# Side-chain recognition between a minibinder and adenylate kinase

The target was bacterial adenylate kinase.

Target sequence: MLYIISGASRSGKTIIAKKLSAQLGIPYLSLDWIMMGFTNGLPEFGVHDKLFPDEIAERLWNFIKAMLESMIYTDTDCVIEGEALLPELIIELLQKHPDNVKVCFLGYSEVEIDRKVNEIKKFSQLKSDWLTDKSDAYIEDHVKNMIAHSKLIKRSCTENQLKYIDTSSSFSDAIDVTMKYLSV

Starting binder sequence: MLFRSEEARREFEREARRLGDDPALQDLFQAFYRALDANAEEMDRFGLDGAEVFRRFRAAVERERRR

Predicted starting complex, target first:
Amino acid sequence: MLYIISGASRSGKTIIAKKLSAQLGIPYLSLDWIMMGFTNGLPEFGVHDKLFPDEIAERLWNFIKAMLESMIYTDTDCVIEGEALLPELIIELLQKHPDNVKVCFLGYSEVEIDRKVNEIKKFSQLKSDWLTDKSDAYIEDHVKNMIAHSKLIKRSCTENQLKYIDTSSSFSDAIDVTMKYLSV
Amino acid sequence: MLFRSEEARREFEREARRLGDDPALQDLFQAFYRALDANAEEMDRFGLDGAEVFRRFRAAVERERRR
């Protein structure tokens, strides 16, 4: 069984994925490892970590699909987490392997800009982050784009009948919903 | 043509197993091998030997995972 947690950057996907991996006693795999494998190991392939996540997802899909299908055919149990997946692409895999794949997308489409800005600044102070040295105006504009991206993910999930879980109101509730949805 | 010979393919598979101490990394590297094979036409554009492609990818993945 593959448990796939995707969605917007900074939606808490990693926290939830690691919690699920620990609870089920199965391995955790980050799509960021694959993306960086291409970025740093195989730059000739034209996949770079500075591209917009949706562009990365499109460029990697043929490889990601083949990798996921290989894992399904070997009956692999794994929690897979990362933002470089598109709802309209992953639906092909889910339709072909409905009993072997569970997918959900996290986002914060309903969050107020100021709340998300403060959340990012708080996490930036706790961990080294590329936004740490940016101006308040830069951070606010970036947050607006992140929220807009969450709204696109929500719309695409709705159109493709995929599960979208919003973290805007309560991250604790989003964890519970995600764990309940991905559990058999 | 991902591998020049059966011996090159066997060397690739041995290296993949030997370097995967983590079950998730073993599964990832086996899946990556099949993904390369499934996308062999795209791989021909780069003219790289499959063993070299795998070595580069693995080294970059392991470095990223240690962060």

All structures and binding effects described here were computed, not measured.

## A31->L

Under A31->L, the predicted interface became weaker. The binder's A31, in helix 2, had rested against the target's M67 and M71, whereas the leucine variant could not be placed reliably. The space beside these methionines was probably too tight for a larger side chain, and alanine stayed.

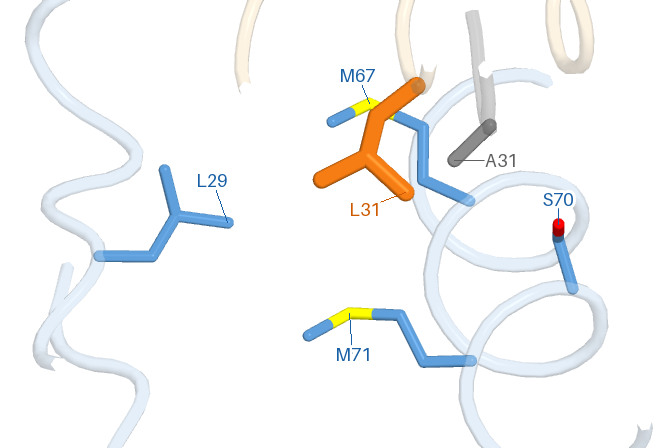
A31->L, with the old side chain in gray, the new one in orange, and target residues L29, M67, S70 and M71 in blue. Dashes in these pictures mark polar contacts in a single prediction; the text counts only contacts that most of the models share.

## D27->G

Binding was modelled for D27->G, which neither helped nor hurt. The aspartate in helix 2 had lain against the target's T76, while glycine only grazed M71. The target's F63 also exchanged the binder's N39 and M43 for F32. The aspartate seemed to contribute little, but the mutation was not adopted.

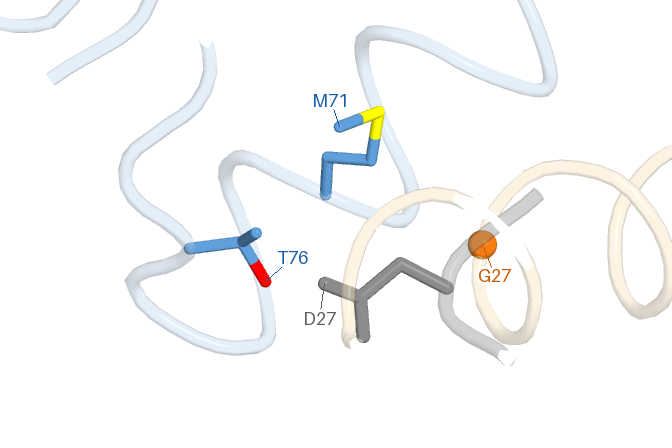
D27->G beside target residues M71 and T76.

## R56->F

For R56->F, predicted binding moved downward. From helix 3, the arginine had contacted the target's G41 and L42 and formed a salt bridge with E44. Phenylalanine gave no dependable binding arrangement, plausibly because its ring could not replace the charge pairing. Arginine was retained.

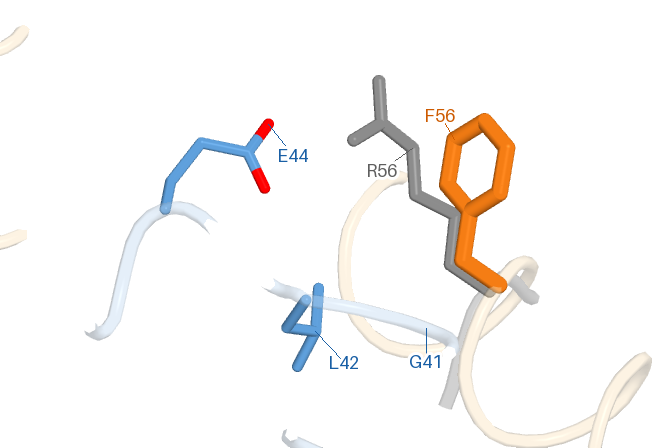
R56->F laid onto the earlier design's pose, with target residues G41, L42 and E44.

## R65->I

The R65->I mutation boosted predicted affinity. Both side chains, near the end of helix 3, met the target's W33, so the partner was unchanged. A compact hydrocarbon may have suited the indole ring better than a flexible, charged chain. This variant became the best design so far.

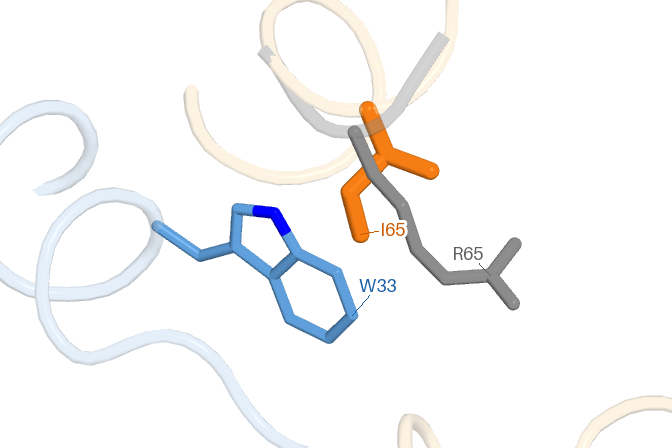
R65->I next to the target's W33.

## A35->G

With A35->G, the modelled interface grew stronger. Alanine in helix 2 had pressed against the target's F63, A66 and M67, which glycine merely brushed. The binder's F32 moved from the target's F38 to L29 and I34, and the binder's L36 took over F38. Binder D27 lost target T76, and binder R34 lost a hydrogen bond to target S70.

Glycine usually costs helix stability, but removing the methyl group may have let the larger neighbors settle into the hydrophobic surface. The mutation was carried forward with I65.

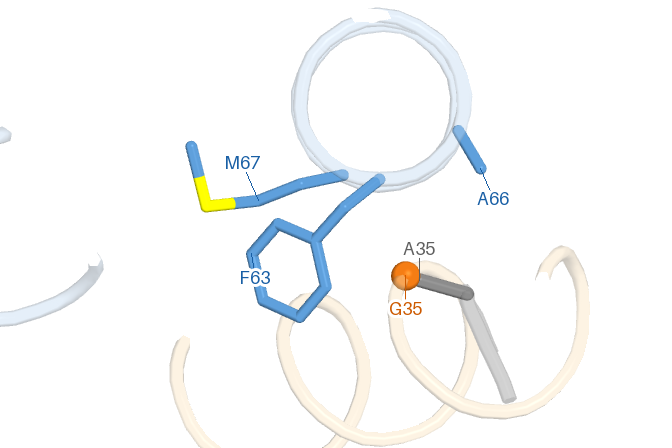
A35->G opposite target residues F63, A66 and M67.

## F46->L

Binding was computed for F46->L, and the mutation helped. In the best design so far, this helix 2 phenylalanine had touched only the target's E44, while leucine reached F45 as well. The branched side chain perhaps fitted beside that ring more easily. L46 joined G35 and I65 in the best design so far.

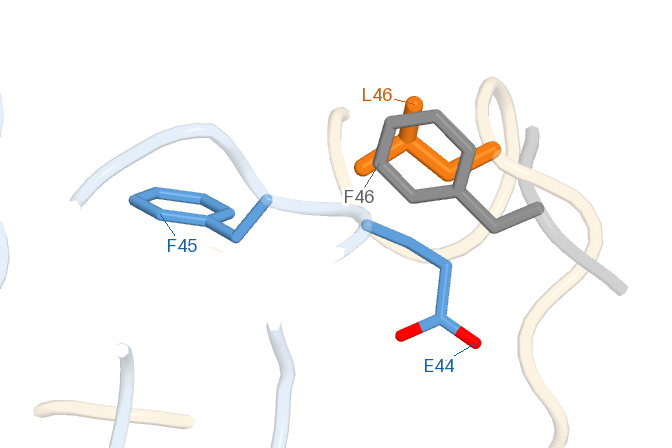
F46->L with target residues E44 and F45.

## I65->R

Predicted binding fell sharply with I65->R. The restored arginine made no lasting contact with the target, where isoleucine had lain on W33. The binder's F32 also lost the target's L29, I34 and M67, suggesting that the contact at the end of helix 3 helped seat the whole binder. Isoleucine was kept.

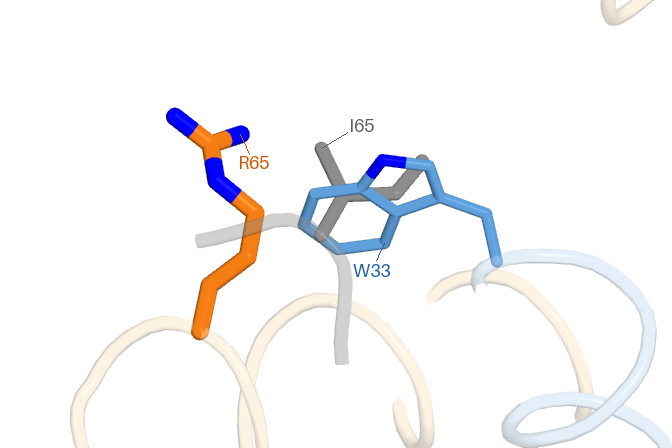
I65->R near the target's W33, with the old binder laid onto the new pose.

## V53->A

The V53->A mutation spared predicted affinity. Alanine in helix 3 still reached the target's L42, as valine had, and the binder's N39 gained a hydrogen bond to the target's N62. A smaller nonpolar group was apparently sufficient, but it offered no clear advantage and valine remained.

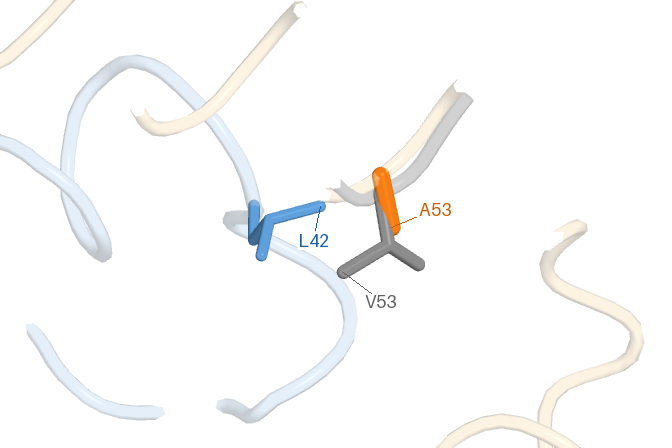
V53->A beside the target's L42.

## M43->L

Under M43->L, the computed interface became much weaker. Leucine preserved this helix 2 position's contact with the target's F45, but farther along, the binder's L28 and F32 lost the target's L29, and F32 also lost I34. Leucine's shape may have disturbed how the helix lay. Methionine stayed.

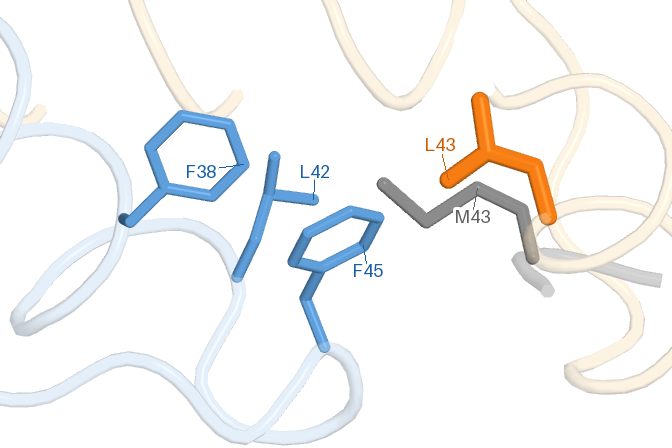
M43->L among target residues F38, L42 and F45.

## G35->D

Binding was modelled for G35->D, which hurt it severely. Aspartate pressed on the target's F63, which glycine had only skimmed. Binder A31 lost target M71, and binder F32 lost target L29 and I34. New contacts, including binder L25 with target W33 and a hydrogen bond from binder D27 to target S70, did not compensate.

Since glycine had also outperformed alanine, added bulk was a likely cause, compounded by a charge in nonpolar surroundings. Glycine was retained.

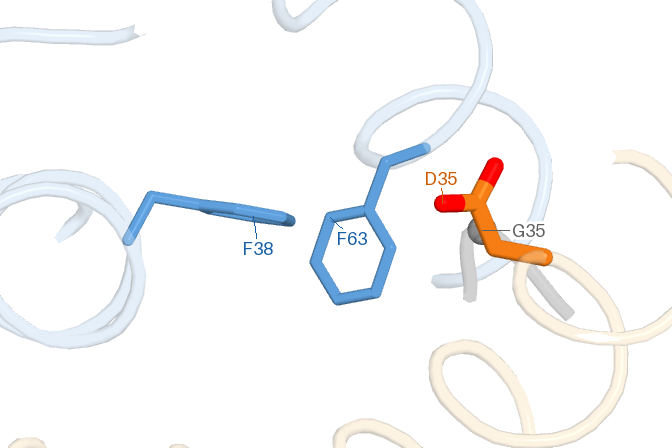
G35->D with target residues F38 and F63, the old binder laid onto the new pose.

## E64->L

For E64->L, the direction of predicted binding was steeply downward. Both residues, in helix 3, lay against the target's W33 and M36, so the contacts did not explain the loss. Nonpolar partners were no guarantee that a nonpolar replacement would help, and glutamate was kept.

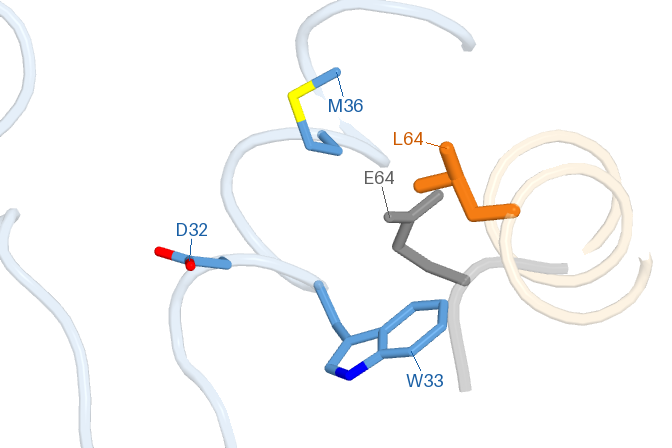
E64->L near target residues D32, W33 and M36.

## M43->I

The M43->I mutation left expected affinity about the same and was not adopted. Isoleucine gave up methionine's contact with the target's F45 and found no steady replacement. Binder L36 lost target F38, and binder R56 and F57 lost target L42.

The contacts did not make clear why this was tolerated when leucine was not. One difference was that the binder's L28 and F32 kept their partners in this round.

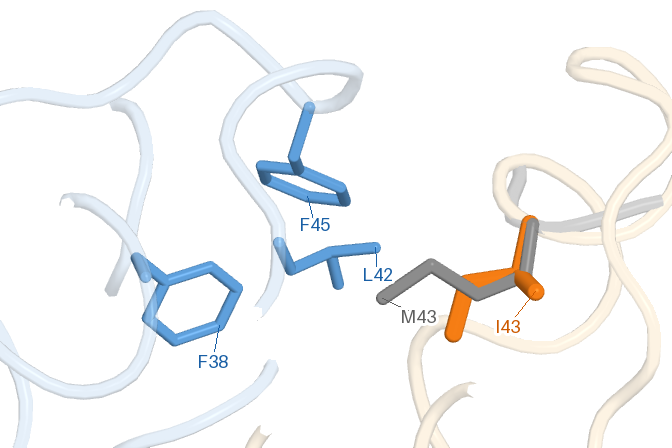
M43->I among target residues F38, L42 and F45.

## R56->Q

Under R56->Q, the predicted interface weakened greatly. Glutamine still touched the target's G41, but lacked arginine's hydrogen bond to that backbone, its contact with L42 and its salt bridge to E44. The target's L42 exchanged binder F57 for M43 and L48, and binder N39 gained a hydrogen bond to target N62.

Together with the phenylalanine round, this suggested that the site called for arginine's reach and positive charge. R56 stayed.

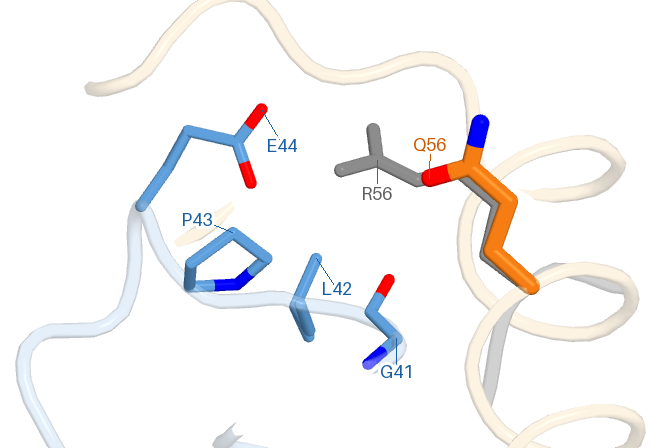
R56->Q with target residues G41, L42, P43 and E44.

## F57->G

When binding was computed for F57->G, it suffered heavily. The ring had extended from helix 3 to the target's I34, G37, F38, L42 and F63, and without it the binder had no well-defined placement. Glycine probably removed a central hydrophobic anchor and may also have loosened the helix. The mutation was discarded.

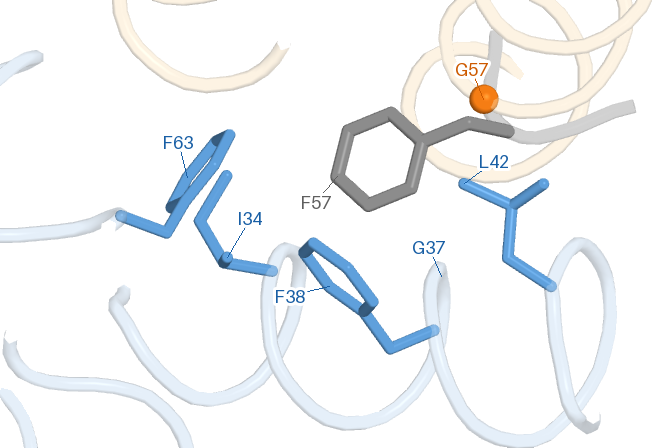
F57->G amid target residues I34, G37, F38, L42 and F63.

## I65->Q

Modelled binding dropped far with I65->Q. Glutamine still met the target's W33, but binder F32 lost target L29 and M67, and binder L36 lost target F38. As with arginine, a polar side chain seemed a poorer partner for the indole, even when it made contact. Isoleucine remained.

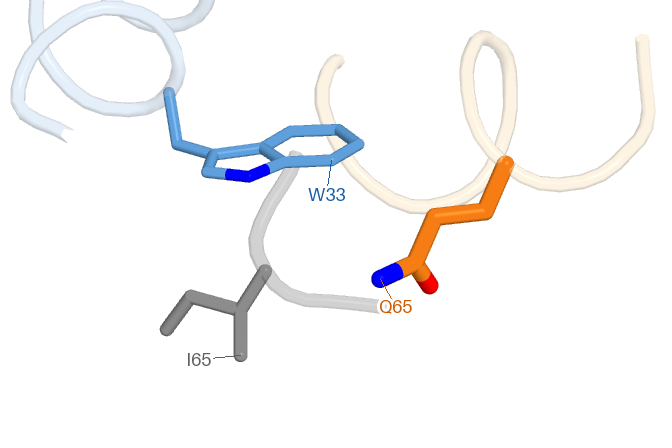
I65->Q beside the target's W33, with the old binder laid onto the new pose.

## L36->S

The L36->S mutation badly compromised predicted affinity. Leucine in helix 2 had covered the target's F38 and F63, whereas serine scarcely reached F63. Binder F32 lost target L29, I34 and M67, although binder P23 and L28 picked up target P27 and I34, respectively. Serine was presumably too small and polar for this aromatic patch, and leucine was kept.

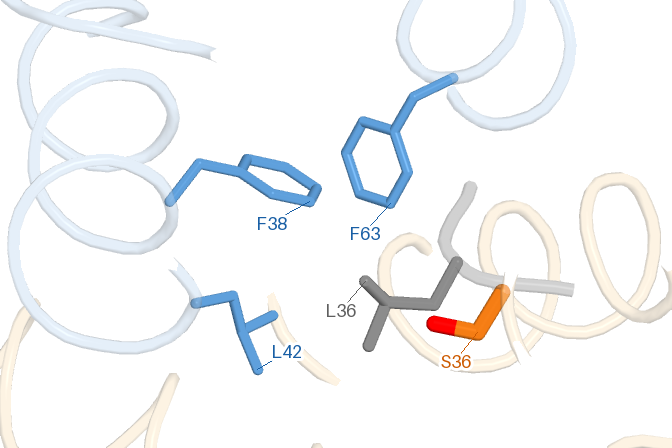
L36->S facing target residues F38, L42 and F63.

## F32->L

Under F32->L, the modelled interface became neither stronger nor weaker. Leucine in helix 2 held the target's I34 and F63 but let go of L29 and M67. Those last contacts thus appeared dispensable, and their loss in earlier rounds may have been a sign of wider disturbance. Phenylalanine stayed.

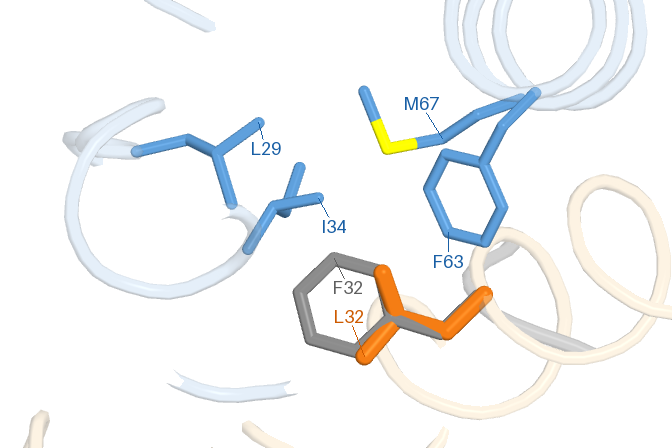
F32->L with target residues L29, I34, F63 and M67.

## F57->Y

Binding was predicted for F57->Y, which hurt it greatly. Tyrosine kept the target's I34 and G37 and formed a hydrogen bond to the W33 backbone, but lost F38, L42 and F63. The binder shifted: its A38 and N39 gained target A66 and F63, respectively, while its A31 lost M71 and its F32 lost L29 and M67.

Accommodating the hydroxyl probably drew the ring out of its hydrophobic seat, at a cost the hydrogen bond could not repay. Phenylalanine was retained.

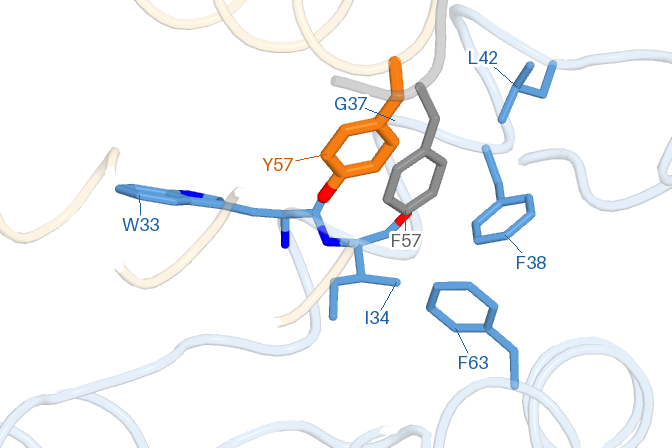
F57->Y amid target residues W33, I34, G37, F38, L42 and F63.

## A35->G + F46->L + R65->I

The best design overall carried A35->G + F46->L + R65->I. It was predicted to bind far better than the starting design, and its interface was modelled with confidence.

Final binder sequence: MLFRSEEARREFEREARRLGDDPALQDLFQAFYRGLDANAEEMDRLGLDGAEVFRRFRAAVEREIRR

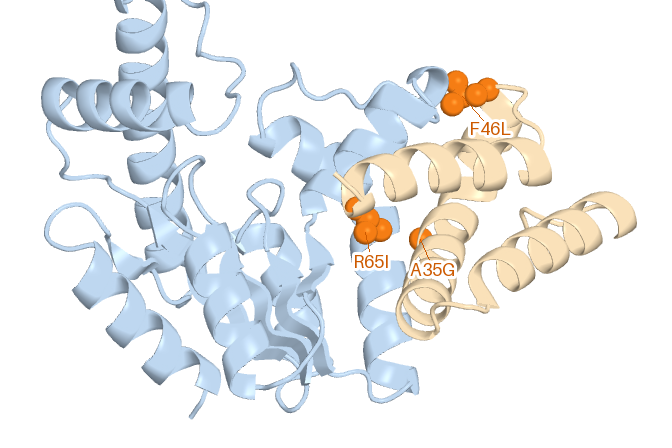
The final complex, with the target in pale blue, the binder in pale orange, and A35->G + F46->L + R65->I as orange spheres.

## What the predictions favored

The predictions favored a closely fitted hydrophobic center, with the binder's F57 against the target's I34, G37, F38, L42 and F63, and the binder's L36 against F38 and F63. Where helix 2 passed the target's M67, they favored very small residues: alanine at binder position 31 and glycine at 35. Around this center, the preferred binder residues were L46 beside target F45, I65 on target W33, and R56 pairing with target E44 and the G41 backbone. The binder's E64 was also strongly preferred to leucine, for reasons the contacts did not reveal.

The binder tolerated glycine at 27, leucine at 32, isoleucine at 43 and alanine at 53, each tested alone. The changes to avoid, by these predictions, were added bulk at 31 or 35, a small polar residue at 36, leucine at 43 or 64, an uncharged residue at 56, a polar or charged one at 65, and either removing the ring at 57 or giving it a hydroxyl.